The target was acetylcholinesterase-1-like from Diuraphis noxia.

Target sequence: MSTPWRTFVKWRFITKILVNKFKEFLSSTVVRYLTPQNKTTVFIEQGTLQGIHYKTQVSNKPYVSFLGIPYAKPPVGKLRFKPPVKHPGWSGTLKAFSVGNMSMQYSFLEKKIVGSENCLYLNIFVPLEEQNEKKAVMVFIHGGMFYNGSGSLDFYSPDYLIDENVIIVTINYRLNALGFLNFDIDECPGNMGLKDQLFAIKWVKANINAFGGDAQNITIFGE

Starting minibinder, the first reference: WLFITIRDTDDEKLLAILTLFRSLLSEFRENGDYSRDEAQELVKDIKEQSSGTFGDNIRIRYV

Structure prediction before any mutation:
Amino acid sequence: MSTPWRTFVKWRFITKILVNKFKEFLSSTVVRYLTPQNKTTVFIEQGTLQGIHYKTQVSNKPYVSFLGIPYAKPPVGKLRFKPPVKHPGWSGTLKAFSVGNMSMQYSFLEKKIVGSENCLYLNIFVPLEEQNEKKAVMVFIHGGMFYNGSGSLDFYSPDYLIDENVIIVTINYRLNALGFLNFDIDECPGNMGLKDQLFAIKWVKANINAFGGDAQNITIFGE
Amino acid sequence: WLFITIRDTDDEKLLAILTLFRSLLSEFRENGDYSRDEAQELVKDIKEQSSGTFGDNIRIRYV
Repeated sequence: MSTPWRTFVKWRFITKILVNKFKEFLSSTVVRYLTPQNKTTVFIEQGTLQGIHYKTQVSNKPYVSFLGIPYAKPPVGKLRFKPPVKHPGWSGTLKAFSVGNMSMQYSFLEKKIVGSENCLYLNIFVPLEEQNEKKAVMVFIHGGMFYNGSGSLDFYSPDYLIDENVIIVTINYRLNALGFLNFDIDECPGNMGLKDQLFAIKWVKANINAFGGDAQNITIFGE
Repeated sequence: WLFITIRDTDDEKLLAILTLFRSLLSEFRENGDYSRDEAQELVKDIKEQSSGTFGDNIRIRYV
């Protein structure tokens, strides 16, 4: 039996989600394609990447965001449930302006399965403050307990780490899709998810020098 | 927060490091009785016991 109050709360909640998604669309479209913004290009073996300049909220320090970088070939079709495969790269410039798909997971907010099998992406946040030595690199590995379940920093602001002149990498990896909901994902990590994390860290070691990072000073972290 | 700093390593050791990382986070989450000091002591003990396996290739810290 549905009460009028629960129906009213549901509609207000849905309206808020739709408004936020529309704001995200406008912000991402306008910011990335329609308004002038400073951008930085980085060349790696896979191809050329372009990122967007931002400033941290507290210290107003400049950094570059590279979002949605594929670290492996999409694990779809014949690659479903298989170990990650080296990404073939691309020609031209990949505009790394928006996050990649999050992993398939249960969203407690939307009360449904969300995300995609095509989820093997990472994000890189590069401080622009000069330093004589290559910058330390920190790789965030999410636990899969969060409703956006991705390398997204909506709930983890990188600003404090960027203010410390540290390169931040956030990764997505496959969650166990064989019937596990997000609330138990950490108890049953699949071999594929661990292999995705391994592949992502190897990708960082191979490529982070192009971003000014120290491939010999990589720290993984999580909660 | 758990932090593991990784130095030069091979795929086998890196997979073991990731497995350790996952196992420690799962243990701290499931056993919410750990105080910060108790979690730091466990991490210290594991680092000491694993030094022969990983050598100087990792540093582990819990905050």

All structures and binding outcomes described here were computed, and none was measured.

The first candidate, F3Y, L14I and T19S, was predicted to be neutral, so the reference stayed. Binder Tyr3 lay against the target's Met138, Thr219 and Phe221 as Phe3 had, and Ile14 kept the old leucine's contacts with target Leu198 and Ile201. Position 19 only grazed the target either way. These conservative substitutions apparently preserved the fit, although binder Trp1 lost a hydrogen bond and Arg29 a salt bridge.

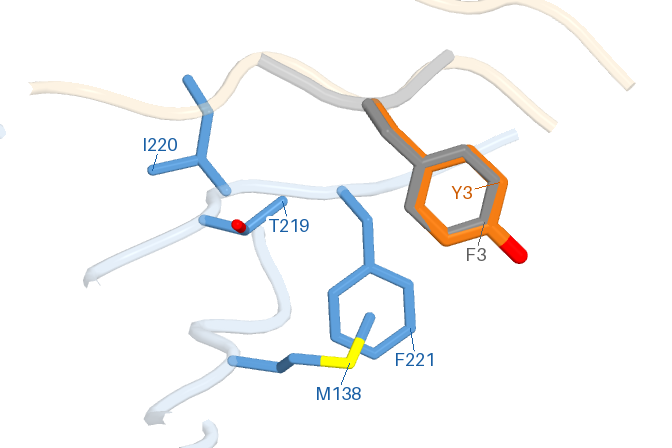
F3Y near target Met138, Thr219 and Phe221, with the old side chain gray, the new one orange and target residues blue. Throughout, dashed lines are the polar contacts of just the one model drawn; the text goes by what most predictions agree on, which may be fewer bonds.

W1M, S26R and R36F together were expected to make little difference and were not kept. Binder Met1 retained the tryptophan's contacts with target Phe221, Gly222 and Glu223, but gave up Phe140, Tyr156 and the hydrogen bond to Glu223. Neither Arg26 nor Phe36 engaged the target steadily. The large ring at position 1 thus seemed dispensable.

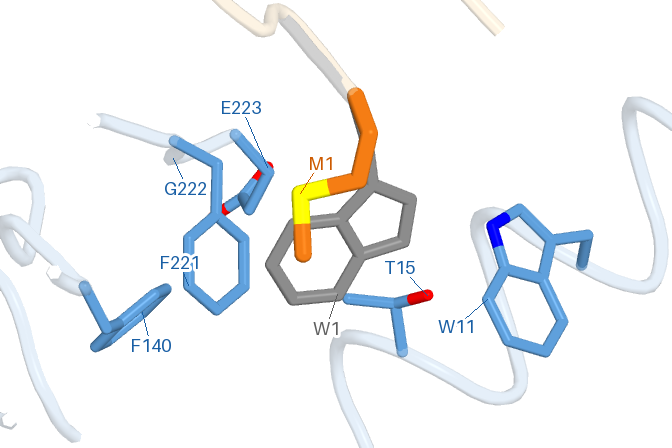
W1M near target Phe140, Phe221 and Glu223, with the old binder laid onto the new pose.

The combination of F3E, I6V and R7K was predicted to be strongly deleterious and was dropped. No reliable binding mode emerged. In the reference, binder Phe3 covered target Met138 and Phe221, while Ile6 touched Ile220 and bonded to the backbone of Ile218. Placing a carboxylate on that nonpolar surface was a plausible cause, though it was not tested alone.

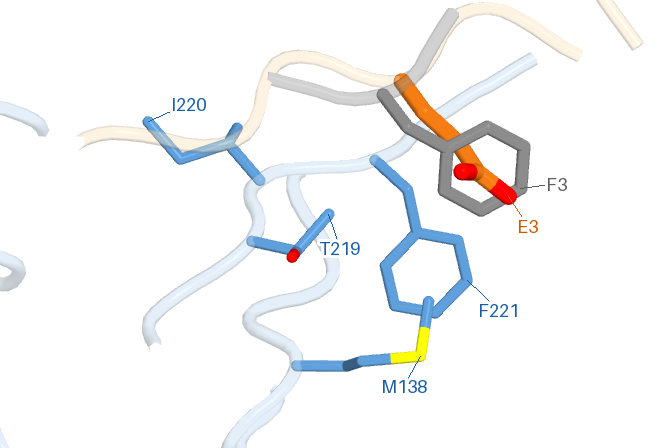
F3E with target Met138, Thr219, Ile220 and Phe221.

Next came L14A, L25M and E30V, which were expected to hurt badly and were discarded. The binder's position became uncertain. Its Leu14 had rested on Leu198 and Ile201 of a target helix, and alanine was probably too short to fill that space. Binder Leu25 had met target Gly222 and Glu223, whereas Glu30 had no lasting contact.

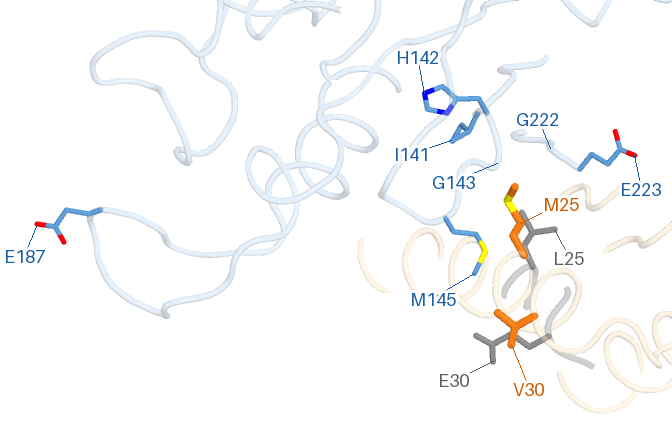
L25M and E30V with target Met145, Gly222 and Glu223.

A candidate carrying I4H, I6W, R7N and E30N was predicted to be highly deleterious and was set aside. It could not be placed with confidence. Binder Ile4 and Ile6 had bonded to the backbone of a target strand, at Ile220 and Ile218, with both side chains against Ile220. A polar histidine and a bulky tryptophan may have disturbed that pairing.

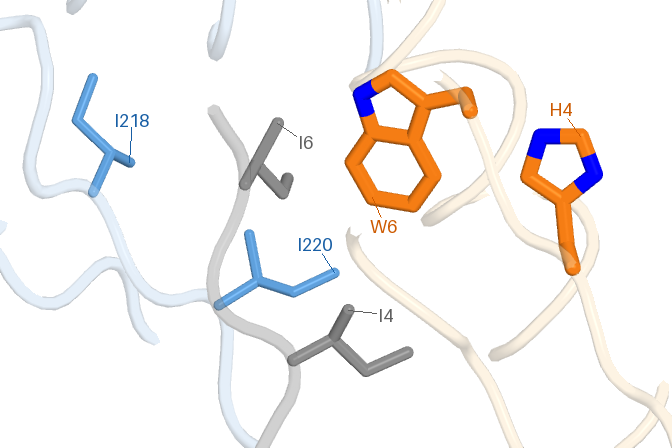
I4H and I6W near target Ile218 and Ile220, with the variant laid onto the earlier design's pose.

F3Y, R22E and R29E were expected to hurt, leaving the reference in place. Binder Arg22 and Arg29 had both formed salt bridges with target Asp186, which glutamates could not do. Glu22 traded target Tyr173 and Pro189 for Leu194 and a hydrogen bond to Gln197, and Glu29 merely brushed Gly144 and Met145. Since Tyr3 kept its contacts, reversing both charges was the likelier cost.

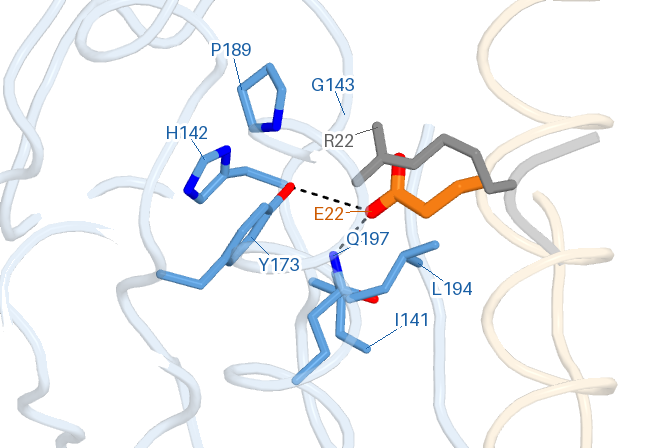
R22E with target Tyr173, Pro189, Leu194 and Gln197.

With L2F, F3Y, D11E and E30K, the predicted effect was strongly deleterious, and the candidate was dropped. It had no dependable pose. Binder Leu2 had bonded to target Gly222 through its backbone, and Asp11 had formed a salt bridge with target Lys202. Phenylalanine and glutamate could in principle have kept those bonds, so the contacts did not explain the result.

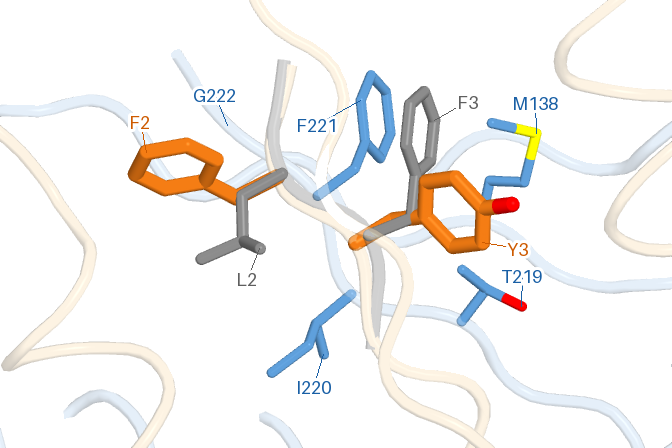
F3Y and L2F with target Met138, Phe221 and Gly222.

I4L, T5F, L18V and F21V were expected to hurt severely and were not retained. No convincing complex formed. On the binder's helix, Leu18 had touched target Gln197, Leu198 and Ile201, and Phe21 had reached Ile141, Ile220 and Phe221. The smaller valines probably left this hydrophobic core underfilled, while T5F removed a hydroxyl suited to hydrogen bonding with target Thr219.

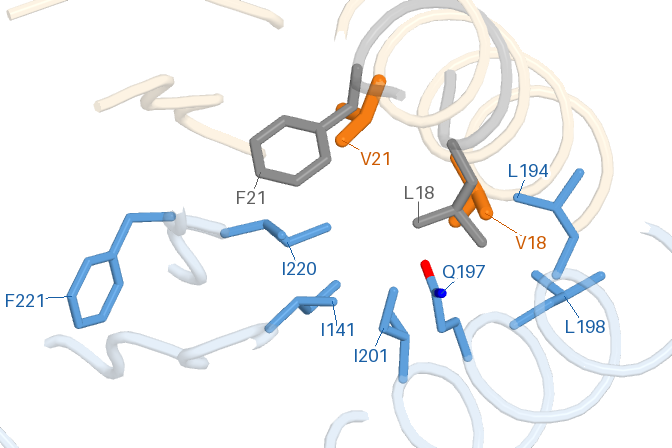
L18V and F21V with target Ile141, Leu198, Ile201 and Ile220.

The set W1K, I4Y and R22T was predicted to be very deleterious and was discarded. Its placement was unreliable. Binder Lys1 brought a charge to where tryptophan had met target Phe140, Tyr156 and Phe221, and Tyr4 brought a hydroxyl to the position beside target Ile220. Thr22 could not replace arginine's salt bridge with target Asp186. Any of these might have contributed.

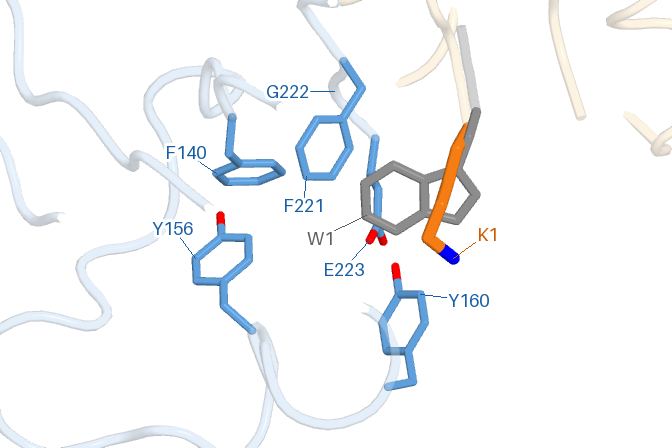
W1K with target Phe140, Tyr156, Phe221 and Glu223.

F3L, L25M and Q40S were predicted to be deleterious, and the reference was unchanged. Binder Leu3 touched target Thr219 but lost Met138 and Phe221. Met25 kept the leucine's contacts, and position 40 stayed clear of the target. The binder also shifted, losing the hydrogen bond from its Trp1 to target Glu223 and the salt bridge from its Arg29 to Asp186, so the cost may have been spread across the interface.

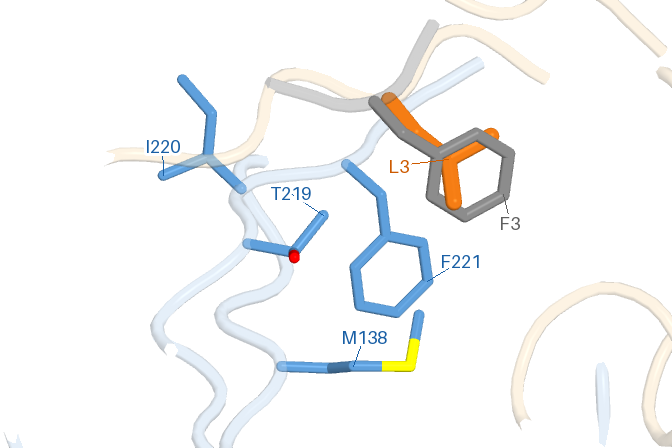
F3L with target Met138, Thr219, Ile220 and Phe221.

Combining L2I, F3H, I4V and E30K was expected to hurt greatly, and none was kept. The pose was left unresolved. Binder residues 2 to 4 had run along target Thr219 to Gly222. Isoleucine and valine generally suit strands, but the more polar His3 may have matched target Met138 and Phe221 poorly, and Val4 offered less surface to Ile220.

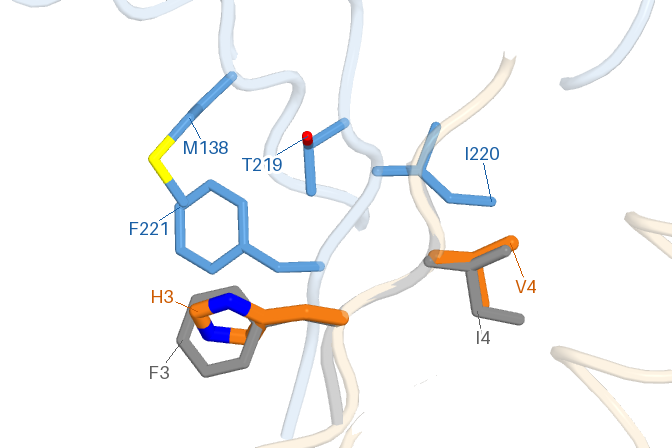
F3H and I4V with target Met138, Ile220 and Phe221.

L18E, R22I, L25P and E30L were predicted to be severely deleterious and were dropped. No credible complex remained. Binder Glu18 put a charge where leucine had met target Leu198 and Ile201, and Ile22 lacked arginine's polar bonds to target Tyr173 and Asp186. Pro25, having no backbone amide hydrogen, may also have broken the binder's helix.

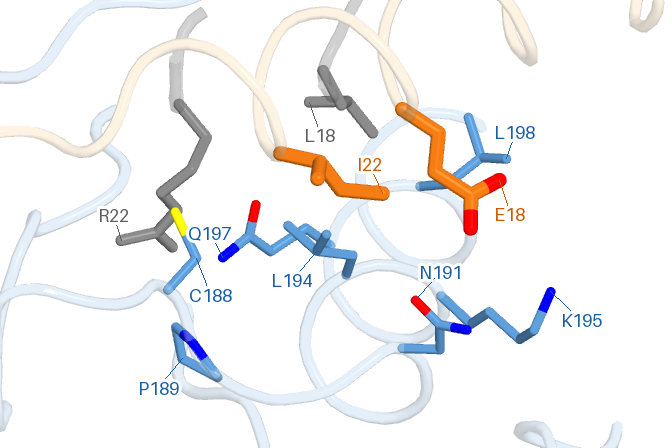
L18E and R22I with target Pro189, Leu194, Gln197 and Leu198.

L15K, L18F and L25F were expected to hurt and were not adopted. Each touched more of the target, with binder Lys15 settling on Leu198, Phe18 adding Leu194 and Phe25 adding Gly143. However, binder Ile4 lost target Ile220, Phe21 lost Ile141, and Asp11 lost its salt bridge with Lys202. The larger rings may have propped the binder away from its other contacts.

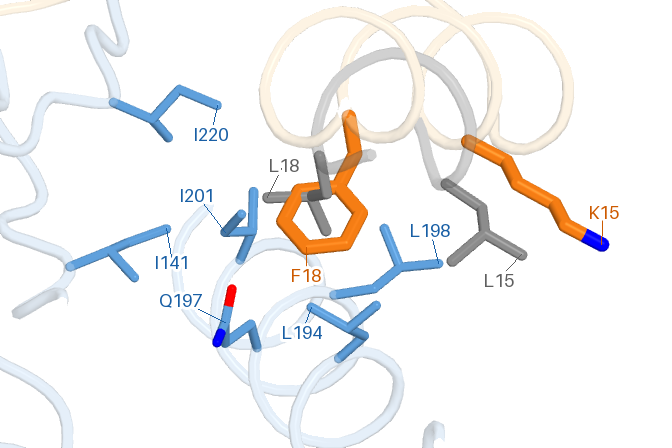
L18F and L15K with target Leu194, Gln197, Leu198 and Ile201.

W1M, T19Q, L25M and G32P were predicted to be beneficial, and this candidate became the reference. Binder Met1 again made fewer contacts than tryptophan, Met25 stayed on target Gly222 and Glu223, Gln19 only skimmed Leu194, and Pro32 had no steady partner. The contacts did not account for the gain. Proline might have stiffened the loop after the binder's first helix, but it was not tested alone.

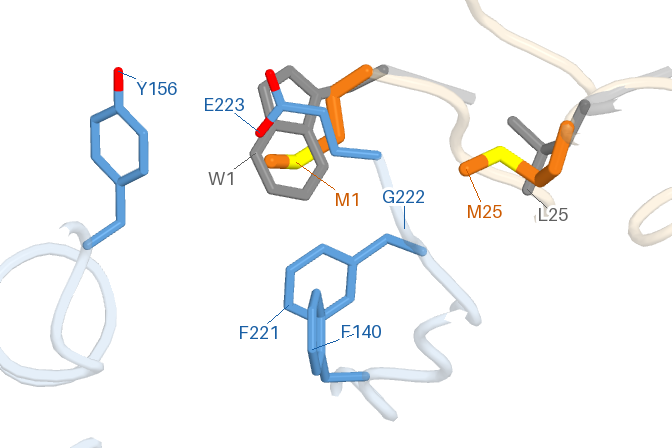
W1M and L25M with target Phe140, Tyr156, Phe221, Gly222 and Glu223.

F3L, D11W and S50N were expected to help, and they were carried into a new reference. Binder Trp11 exchanged aspartate's salt bridge with target Lys202 for contacts with Ile201, Lys205 and Ile218, spanning a target helix and strand. Leu3 lost target Met138 but this time kept Phe221, and Asn50 stayed off the interface. Binder Leu18 also gained target Leu194, and Arg22 hydrogen bonded to Gln197. Because F3L had earlier been part of a poorer candidate, the tryptophan's nonpolar coverage was the more plausible, though unproven, source of the gain.

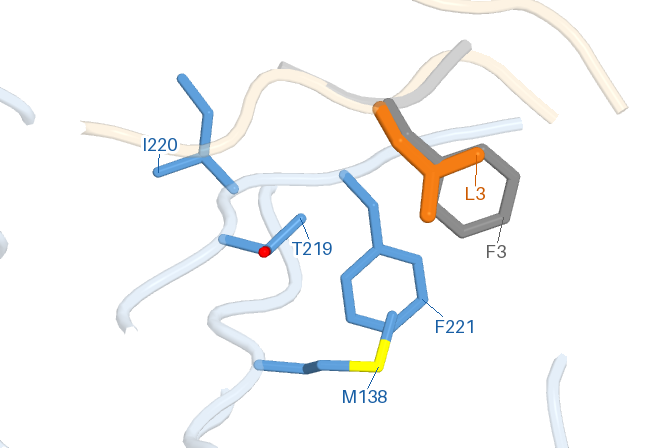
F3L with target Met138, Thr219, Ile220 and Phe221.

Against this reference, M1R, L14F and E30D were predicted to be strongly deleterious and were discarded. The binder no longer settled reliably. Its Leu14 had fitted against target Leu198, Ile201 and Lys202, where a rigid ring may have been too large. Arg1 also introduced a charge where methionine had touched target Phe221 and Glu223.

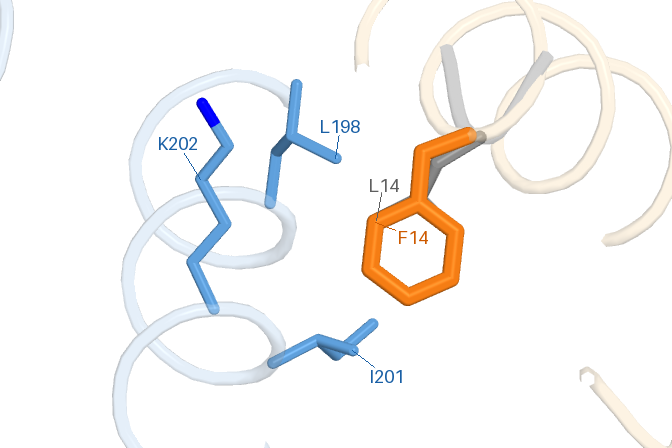
L14F with target Leu198, Ile201 and Lys202.

I4F, R29E and E30K were predicted to be neutral, so the reference stood. Binder Phe4 preserved both the backbone bond and the side-chain contact with target Ile220. Arg29 had by now lost its salt bridge, and Glu29 hydrogen bonded to the backbone of target Gly144 and Met145, while Lys30 reached Met145. These gains were perhaps offset as binder Leu14 lost target Ile201 and Lys202, and Phe21 lost Ile141.

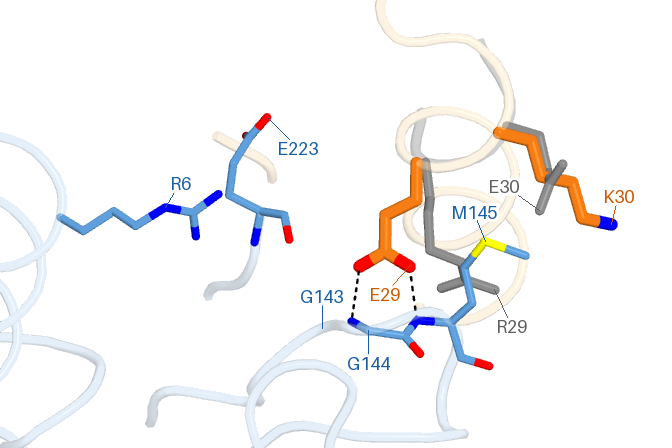
R29E and E30K with target Gly143, Gly144 and Met145.

I6L, D8Y and L15W were expected to hurt and were not kept. Binder Leu6 preserved the backbone bond to target Ile218, but Tyr8 gave up aspartate's salt bridge with Lys205 and found no new partner. Trp15 added target Lys195 to the contact with Leu194, while binder Gln19 lost Leu194 and Arg22 lost Gln197. The lost polar bonds probably outweighed the added surface.

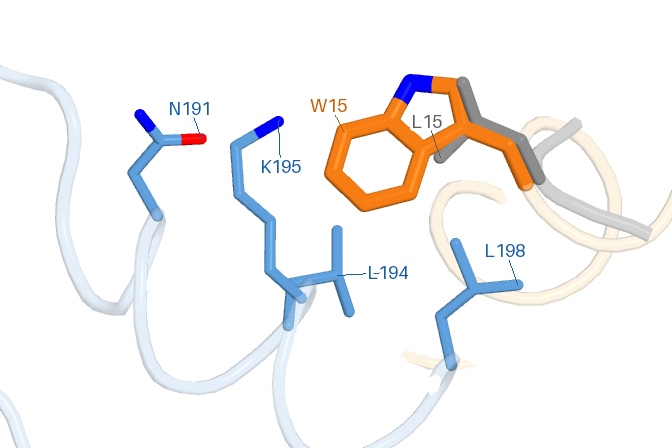
L15W with target Asn191, Leu194, Lys195 and Leu198.

The best design carried W1M, F3L, D11W, T19Q, L25M, G32P and S50N. It was predicted to be far better than the start, with a confidently modelled interface.

Final sequence: MLLITIRDTDWEKLLAILQLFRSLMSEFRENPDYSRDEAQELVKDIKEQNSGTFGDNIRIRYV

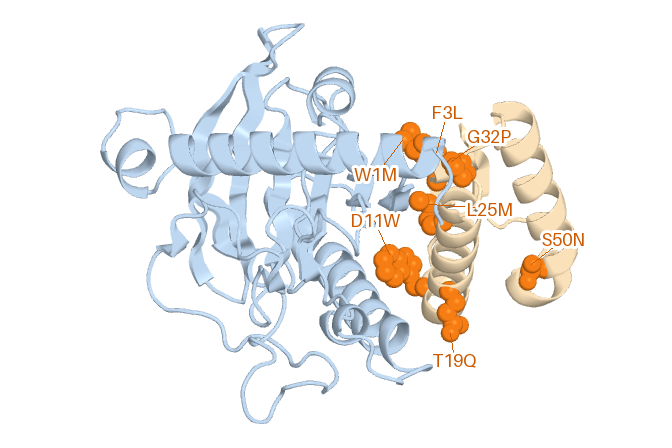
The whole final complex, with the target pale blue, the binder pale orange and side chains that differ from the start as orange spheres.

Overall, the predictions favored a binder that paired its backbone, at positions 2, 4 and 6, with target Gly222, Ile220 and Ile218, and laid a nonpolar helix face alongside. On the binder's strand, they favored methionine at 1, leucine or an aromatic ring at 3, isoleucine or phenylalanine at 4, and Thr5 beside target Thr219. On its helix, they favored medium aliphatic side chains at 14 and 18 against target Leu198 and Ile201, Phe21 against Ile141, Ile220 and Phe221, and methionine or leucine at 25. The best design added Trp11 across target Ile201 and Ile218, with binder Asp8 paired to Lys205 and Arg22 to Gln197.

The predictions disfavored candidates with charge at binder positions 1, 3 or 18, smaller side chains at 14, 18 or 21, rings at 14, 18 or 25, proline within the helix, or no arginine at 22. Because substitutions always came in groups, these preferences remained inferences about each position.